A binder for this site on a DUF4105 domain-containing protein from Prevotellaceae faces a mixed chemical problem. Nonpolar and aromatic side chains are spread across strands, loops and a helix, with lysines and polar groups among them. Covering the former sheds water favorably, whereas burying the latter without partners is costly.

Target sequence: MKKIKYILFALLLTAATGASAKRIQPAHVYMFGFSASFQDSIIYITDIQDVRGAWMDSKTKFLEGRDHYSYQLKEYFADSLQLQQRVCMTFFATSKKKAERKKEKLLSKYIDKKKKLIYDIRRVSIQDFKFEPVNMSPEQ

Starting binder, a three-helix protein of 67 residues: SEYKERIDLLARILLDKVGDRREALEEAIANTKLFVEVVEKYSGDTVEGKRQIKFAKSAIEYYKAQL

In silico complex, binder last:
């Protein structure tokens, strides 16, 4: 009786550990997109978005499917703005404040007081482009 | 070709803003170097990032040859 309870408890812990050992789904992943080209002086940056349903690696805390989020932004530029071959990048954090600091740090590279040329920094609003969570469900 | 037209667009935009050919080329080099720095840092291990860096480095050499 007592050994069976410990075996079931150990199996439950193994199953729970196994279920969480690969991926976690935080309540919030705050994302923003960034896009640049060497063919112009335009920088596109999105609003910080609260992406619900996103997945992260449980060990590294890296965003699962980060390339897919960047592809969503690349498709937006191609389909809605007819802008091809822009580099698109996705930035993220599990706190809004950390996402804001990442965005500010990135933008500071383009607001350099030494340069005569001011980059044309364009906002992409959430009404124009919205990240959709990448499905990392085990059944898919 | 299509590639040359694309890199010439930046130089033309900058020339319209600064009004001096040498300054425009120097700013195009600086802009493109920043692009390489950012892509190397955040996408340098991706196929697309490596491809974009290669093209951007060629654009830098193209601008330097015109100084």
């Amino acid at each position: 009786m007592k050994k069976i309870k410990y075996i079931l408890f150990a199996l439950l812990l193994t199953a729970a550990t196994g279920a969480s050992a690969k991926r976690i789904q935080p309540a919030h992943v705050y994302m923003f997109g960034f896009s640049a080209s060497f063919q112009d002086s335009i920088i596109y940056i999105t609003d910080i978005q609260d992406v619900r349903g996103a997945w992260m690696d449980s060990k590294t805390k890296f965003l699962e499917g980060r390339d897919h989020y960047s592809y969503q932004l690349k498709e937006y530029f191609a389909d809605s703005l007819q802008l091809q071959q822009r580099v698109c990048m996705t930035f993220f954090a599990t706190s809004k404040k950390k996402a804001e600091r990442k965005k500010e740090k990135l933008l500071s590279k383009y607001i350099d007081k030494k340069k005569k040329l001011i980059y044309d920094i364009r906002r992409v609003s959430i009404q124009d482009f919205k990240f959709e969570p990448v499905n990392m469900s085990p059944e898919q | 070709s299509e590639y040359k037209e694309r890199i010439d667009l930046l130089a033309r935009i900058l020339l319209d803003k600064v009004g001096d050919r040498r300054e425009a080329l120097e700013e195009a080099i600086a802009n493109t170097k920043l692009f390489v720095e950012v892509v190397e840092k955040y996408s340098g291990d991706t196929v697309e990032g490596k491809r974009q860096i290669k093209f951007a480095k060629s654009a830098i050499e193209y601008y330097k040859a015109q100084l």

Initially, all three binder helices touch target Phe38, a loop residue. Helix 2 also runs across target Val87, Met89 and Phe91 in a strand and reaches target Lys109 and Tyr110. Each design below is made from, and compared with, the best so far, called the template. All structures and effects on binding are computed rather than measured, and may be mistaken.

The first design, F35I + Q52I, alters binder Phe35 in helix 2, which lies against target Ala36, Ser37, Phe38 and Val87, and Gln52 in helix 3, which also touches Val87. The pair is predicted to be severely damaging. No reliable bound arrangement emerges. Isoleucine may fill the ring's space poorly, but either mutation could be responsible.

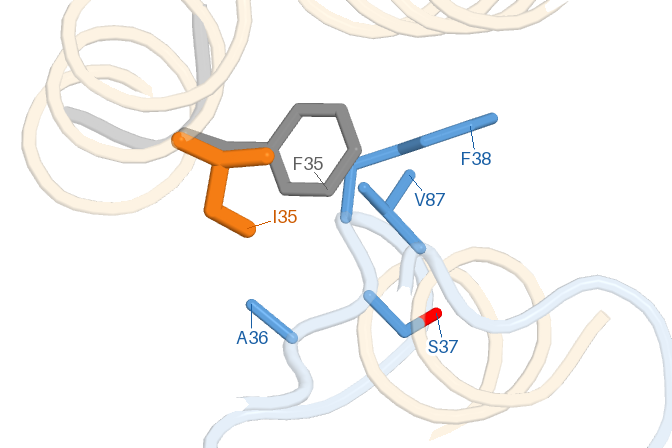
F35I overlaid on the template's pose, with the old side chain gray, the new one orange and target Ala36, Ser37, Phe38 and Val87 blue. Here and below, any dashes link polar atoms that lie close in one sampled model; the discussion ignores those that don't recur across predictions.

F55Q replaces a helix 3 ring that rests on target Phe38. This design is predicted to bind more weakly. Glutamine still reaches Phe38, but in this setting an amide is probably a poorer partner than a second aromatic ring.

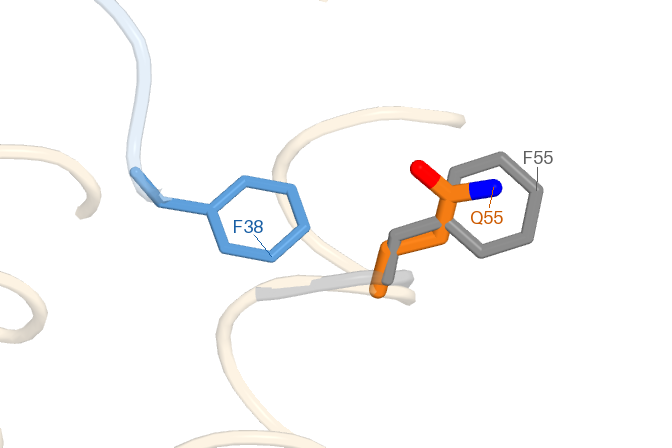
F55Q beside target Phe38.

E48D shortens a helix 3 glutamate that only grazes target Lys74. The calculation favors it, and it enters the template. Asp48 forms a salt bridge with Lys74, presumably because the shorter chain positions its carboxylate better. Elsewhere, binder Arg6 trades a hydrogen bond to target Gln85 for bonds to the backbone of target Phe38 and Asp40.

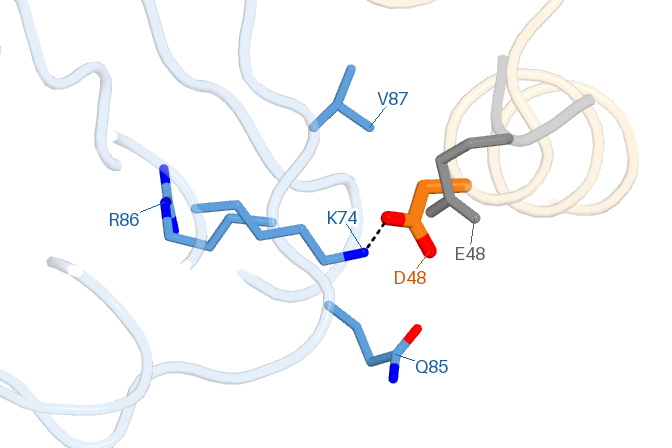
E48D with target Lys74, Gln85, Arg86 and Val87.

In helix 2, L34D + E37Q changes Leu34, which contacts target Lys109 and Tyr110, and Glu37, which pairs with the charge of that lysine. The result is strongly disfavored by the calculation. The binder can no longer be placed with confidence, plausibly because a carboxylate replaces nonpolar packing while a salt bridge is removed.

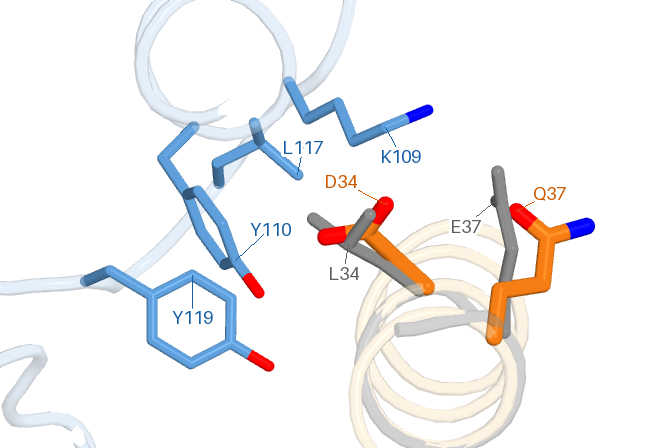
L34D + E37Q overlaid on the template's pose, near target Lys109, Tyr110, Leu117 and Tyr119.

L34E + V39I puts a longer acid in place of the same leucine and enlarges binder Val39, which sits on target Val87. This too is predicted to be highly damaging, with no dependable model of the complex. Charge at position 34 is a shared suspect, although crowding by Ile39 cannot be excluded.

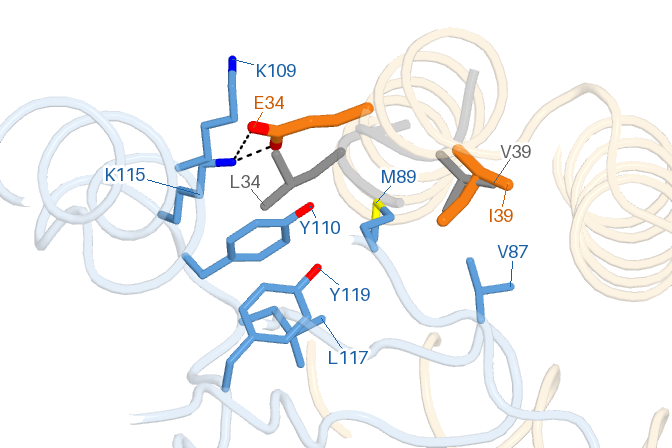
L34E + V39I among target residues including Val87, Met89, Lys109 and Tyr110.

L34K + Q52E gives position 34 a positive charge and acidifies binder Gln52, which in this template touches target Val87 and hydrogen-bonds to the backbone of target Phe38 and Gln85. Much weaker binding is predicted, and the binding geometry is unresolved. The new lysine may be repelled by target Lys109, and glutamate lacks the amide's hydrogen-bond donor.

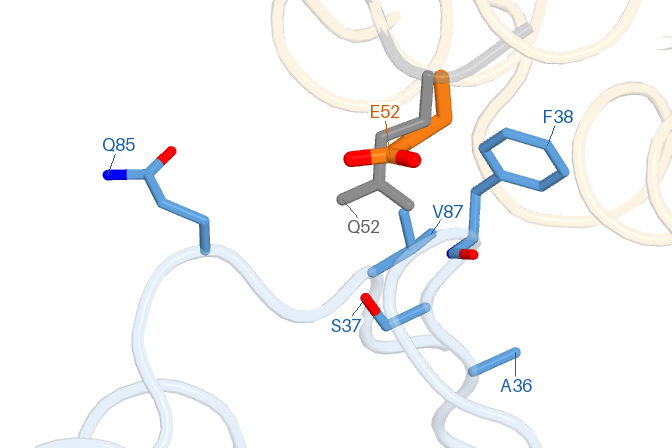
Q52E overlaid on the template's pose, near target Phe38, Gln85 and Val87.

E37D + S43L shortens the acid paired with target Lys109 and enlarges Ser43, a binder loop residue against target Met89. The calculation heavily disfavors the combination and finds no convincing placement. Aspartate might fall short of the lysine, or leucine might be too bulky beside the strand.

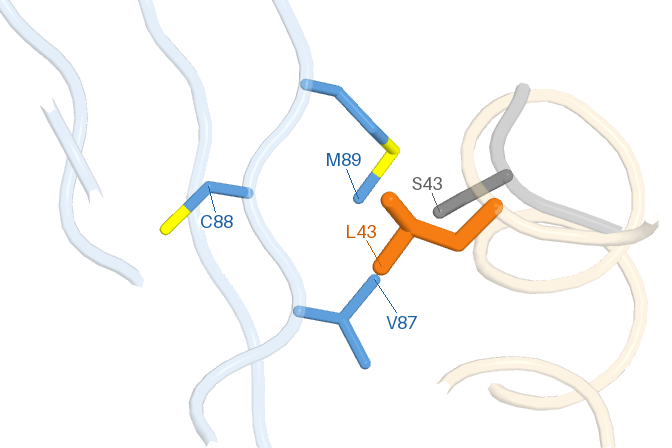
S43L overlaid on the template's pose, with target Val87, Cys88 and Met89.

D48W + A56F brings aromatic rings into helix 3, replacing the aspartate bridged to target Lys74 and an alanine touching target Phe38. The design is predicted to bind far more weakly. Its contacts cannot be assigned reliably, but a lost ion pair and steric crowding are both reasonable explanations.

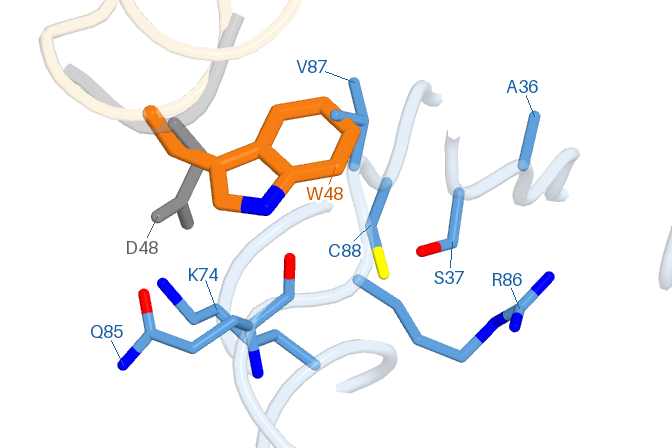
D48W overlaid on the template's pose, near target Lys74, Gln85 and Val87.

F55Q again removes the ring lying on target Phe38, now with binder Asp48 present. It is once more disfavored by the calculation. Gln55 keeps the contact, while binder Ser43 leaves target Met89 for a hydrogen bond to the backbone of target Cys88. That adjustment apparently does not repay the loss of aromatic packing here.

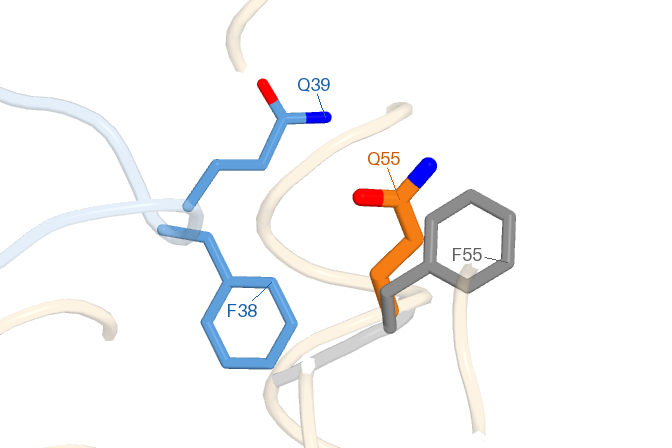
F55Q with target Phe38 and Gln39.

V18Y + N31Y changes Val18 in helix 1, which touches target Lys116, and Asn31 in helix 2, whose side chain hydrogen-bonds to the backbone of target Lys116 and Ile118. The predicted damage is large. Both tyrosines nevertheless find backbone partners on the target, Tyr18 at Lys116 and Leu117, and Tyr31 at Asp40. These bonds may not substitute for the compact amide's hold on the loop.

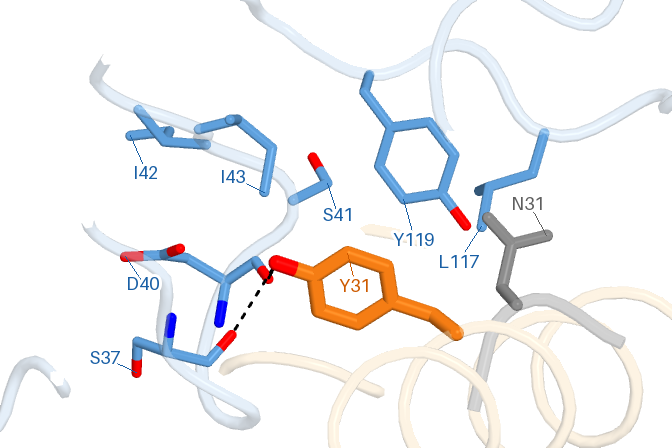
N31Y among target residues including Asp40, Ser41, Leu117 and Tyr119.

L14H + N31V replaces the same asparagine along with Leu14, a helix 1 residue lying against target Ile118. Binding is predicted to be much weaker. His14 only brushes target Ser41, and Val31 touches target Leu117 and Tyr119 without hydrogen bonds. Both Asn31 replacements thus lose its original backbone bonds, which suggests that these matter, though neither is tested alone.

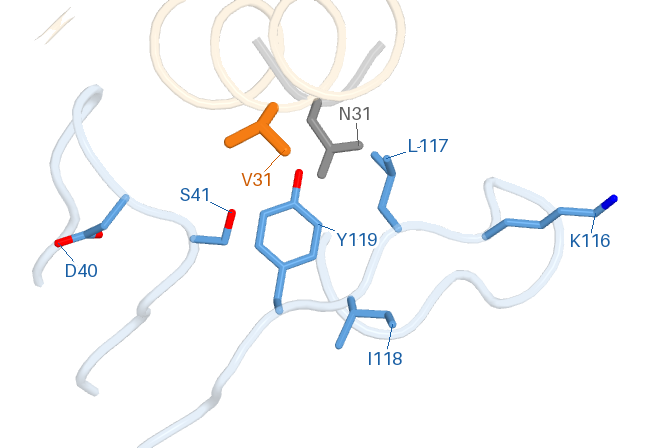
N31V near target Lys116, Leu117, Ile118 and Tyr119.

E27I + S43A exchanges Glu27 in helix 2, which hydrogen-bonds to the backbone of target Lys116, and removes the hydroxyl from binder Ser43 beside target Met89. The pair is predicted to be advantageous, and both mutations are carried forward. Ile27 spreads across target Lys116, Leu117 and Ile118, while Ala43 stays on Met89. Nonpolar side chains probably suit both patches, although their contributions cannot be separated.

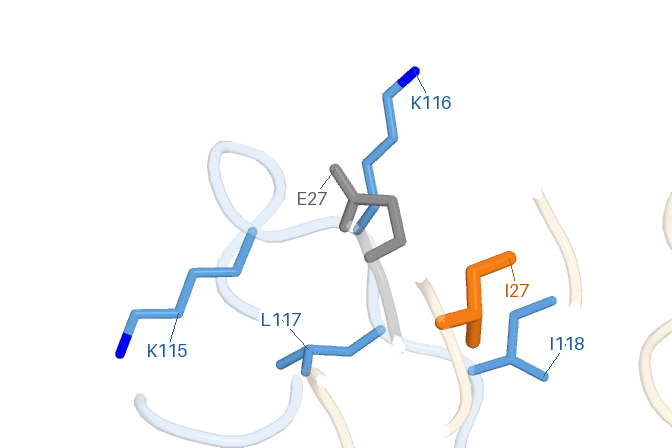
E27I with target Lys115, Lys116, Leu117 and Ile118.

I7A + F55Q alters Ile7 in helix 1 and Phe55 in helix 3, both in contact with target Phe38. This design is predicted to bind more tightly and becomes the template. Ala7 scarcely reaches Phe38, and Gln55 remains against it. Binder Tyr3 loses its contacts, while Arg6 settles on Phe38 and bonds to target Gln39, and binder Glu2 bonds to target Gln85. Since F55Q alone is disfavored in earlier templates, the smaller residue 7 may be allowing helix 1 to reseat, but the background has also changed.

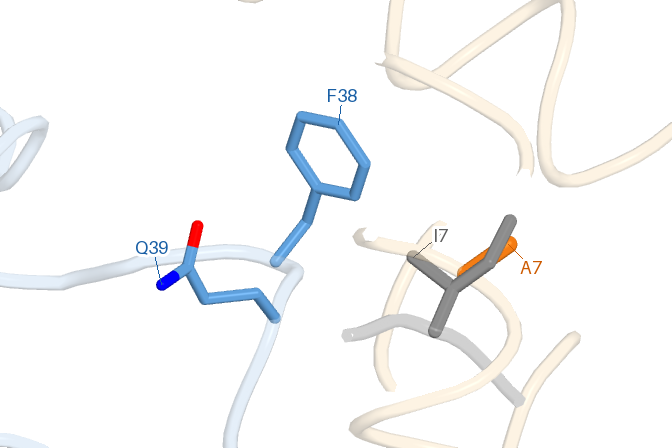
I7A beside target Phe38 and Gln39.

L10V + K17L acts on helix 1, where Leu10 lies along target Gln39, Asp40 and Ser41, with a main-chain hydrogen bond to Gln39, and Lys17 touches target Ile118. The calculation strongly disfavors it. Val10 merely skims Ile118, Leu17 has no persistent partner, and the newly gained bonds from binder Glu2 and Arg6 disappear. The helix seems to shift away from the target loop around Gln39.

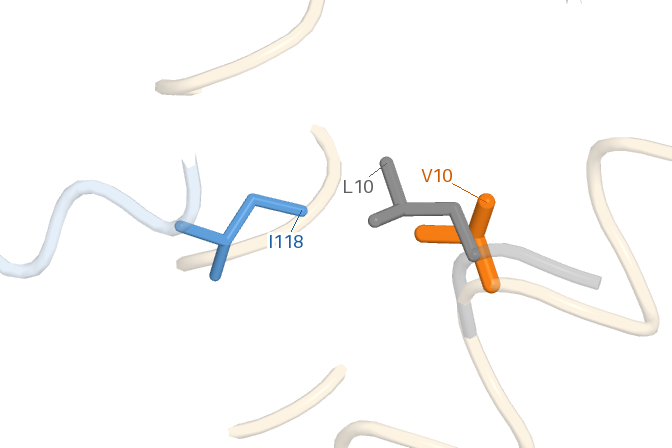
L10V near target Ile118, with the template binder overlaid on the new pose.

L34M + Q55F substitutes the leucine contacting target Lys109, Tyr110 and Leu117, and turns the glutamine on target Phe38 back into phenylalanine. The pair is predicted to be tolerated, without gain, so the template stands. Met34 keeps the leucine's partners and adds target Lys115, consistent with a need for nonpolar character. Phe55 touches Phe38 but brings no evident advantage in this combination.

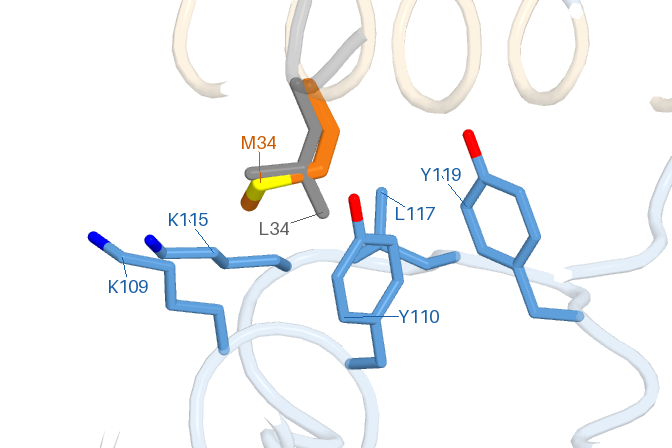
L34M with target Lys109, Tyr110, Lys115, Leu117 and Tyr119.

E26Q neutralizes a helix 2 glutamate that forms a salt bridge with target Lys116. Predicted binding is essentially unchanged, and the mutation is not retained. Gln26 hardly meets the lysine, while binder Glu23 comes into contact with it. The bridge may be worth little because water competes for both charges.

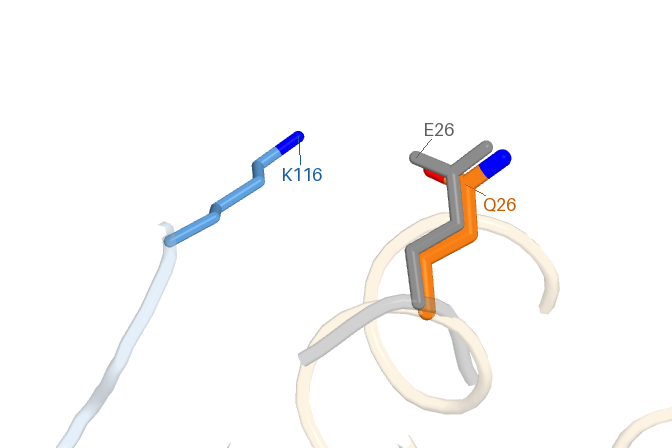
E26Q beside target Lys116.

A30K + Q55D introduces charges at Ala30 in helix 2, which lightly touches target Lys116 and Leu117, and at binder Gln55, next to target Phe38. The calculation is indifferent, and the template is kept. Lys30 makes only glancing contacts, and Asp55 still meets Phe38. Both positions probably lie near enough to solvent to accommodate a charge.

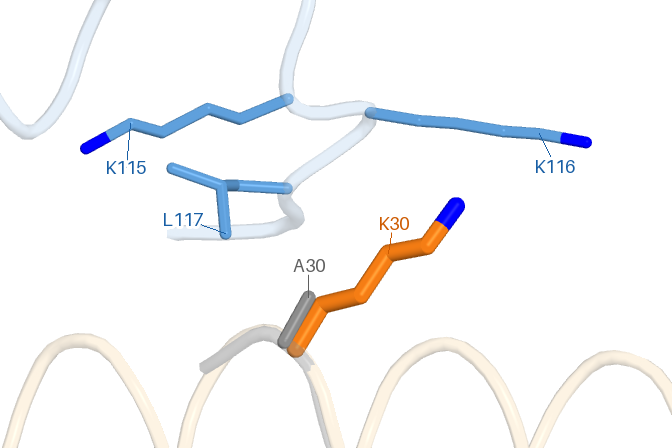
A30K with target Lys115, Lys116 and Leu117.

I27L + Q52E changes the isoleucine spanning target Lys116 to Ile118 and the glutamine that bonds to target Gln85 and rests on Val87. These mutations are predicted to be tolerated but do not displace the template. Leu27 retains only Ile118, and Glu52 keeps Val87 while losing its hydrogen bonds. The contacts do not explain why this costs so little. The result does hint that L34K was the larger liability in L34K + Q52E.

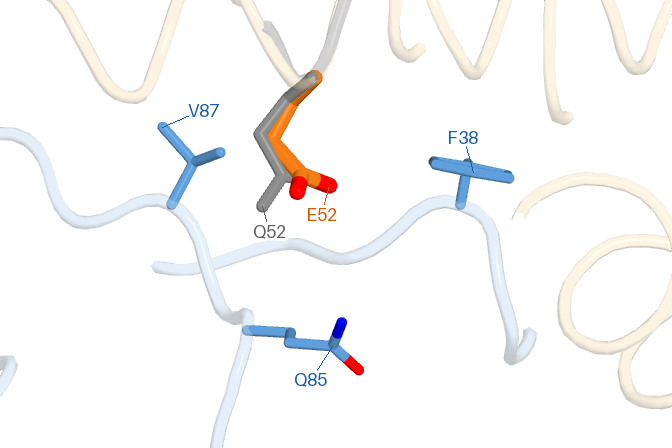
Q52E with target Phe38, Gln85 and Val87.

The best design overall carries I7A + E27I + S43A + E48D + F55Q. It is predicted to bind far more tightly than the starting binder, and its interface is modelled with confidence.

Final sequence: SEYKERADLLARILLDKVGDRREALEIAIANTKLFVEVVEKYAGDTVDGKRQIKQAKSAIEYYKAQL

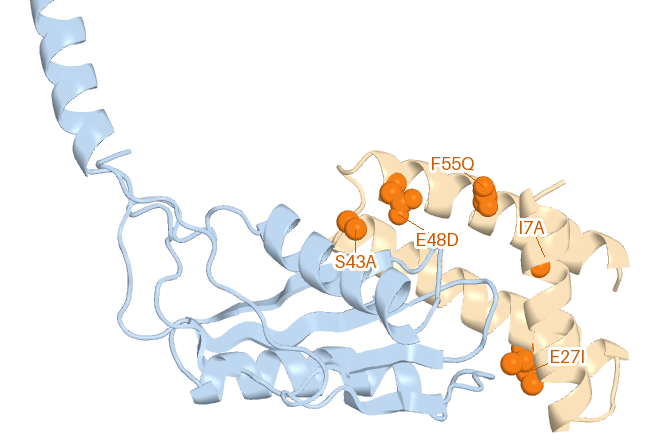
The final complex, with the target pale blue, the binder pale orange and side chains that differ from the start as orange spheres.

Taken together, the predictions favor a largely nonpolar face on helix 2. Binder Phe35, Val38, Val39 and Tyr42 cover the target's Val87, Met89 and Phe91 strand, followed by a small residue at position 43. Isoleucine or leucine at 27 meets target Ile118, and leucine or methionine at 34 lies against target Lys109 and Tyr110. Around this face, the preferred designs keep binder Asn31 bonded to the target backbone, Glu37 paired with target Lys109, Asp48 paired with target Lys74, and Leu10 along the target's Gln39 loop. Of these, only Asp48 is supported by a mutation made alone.

Around target Phe38, the calculation favors alanine at binder positions 7 and 56, and in that background position 55 accepts aromatic, amide or acidic side chains. It disfavors designs that put charge at 34, add bulk at 43, 48 or 56, or replace Leu10, Asn31 or Phe35, with the caution that each of these liabilities is inferred from paired mutations.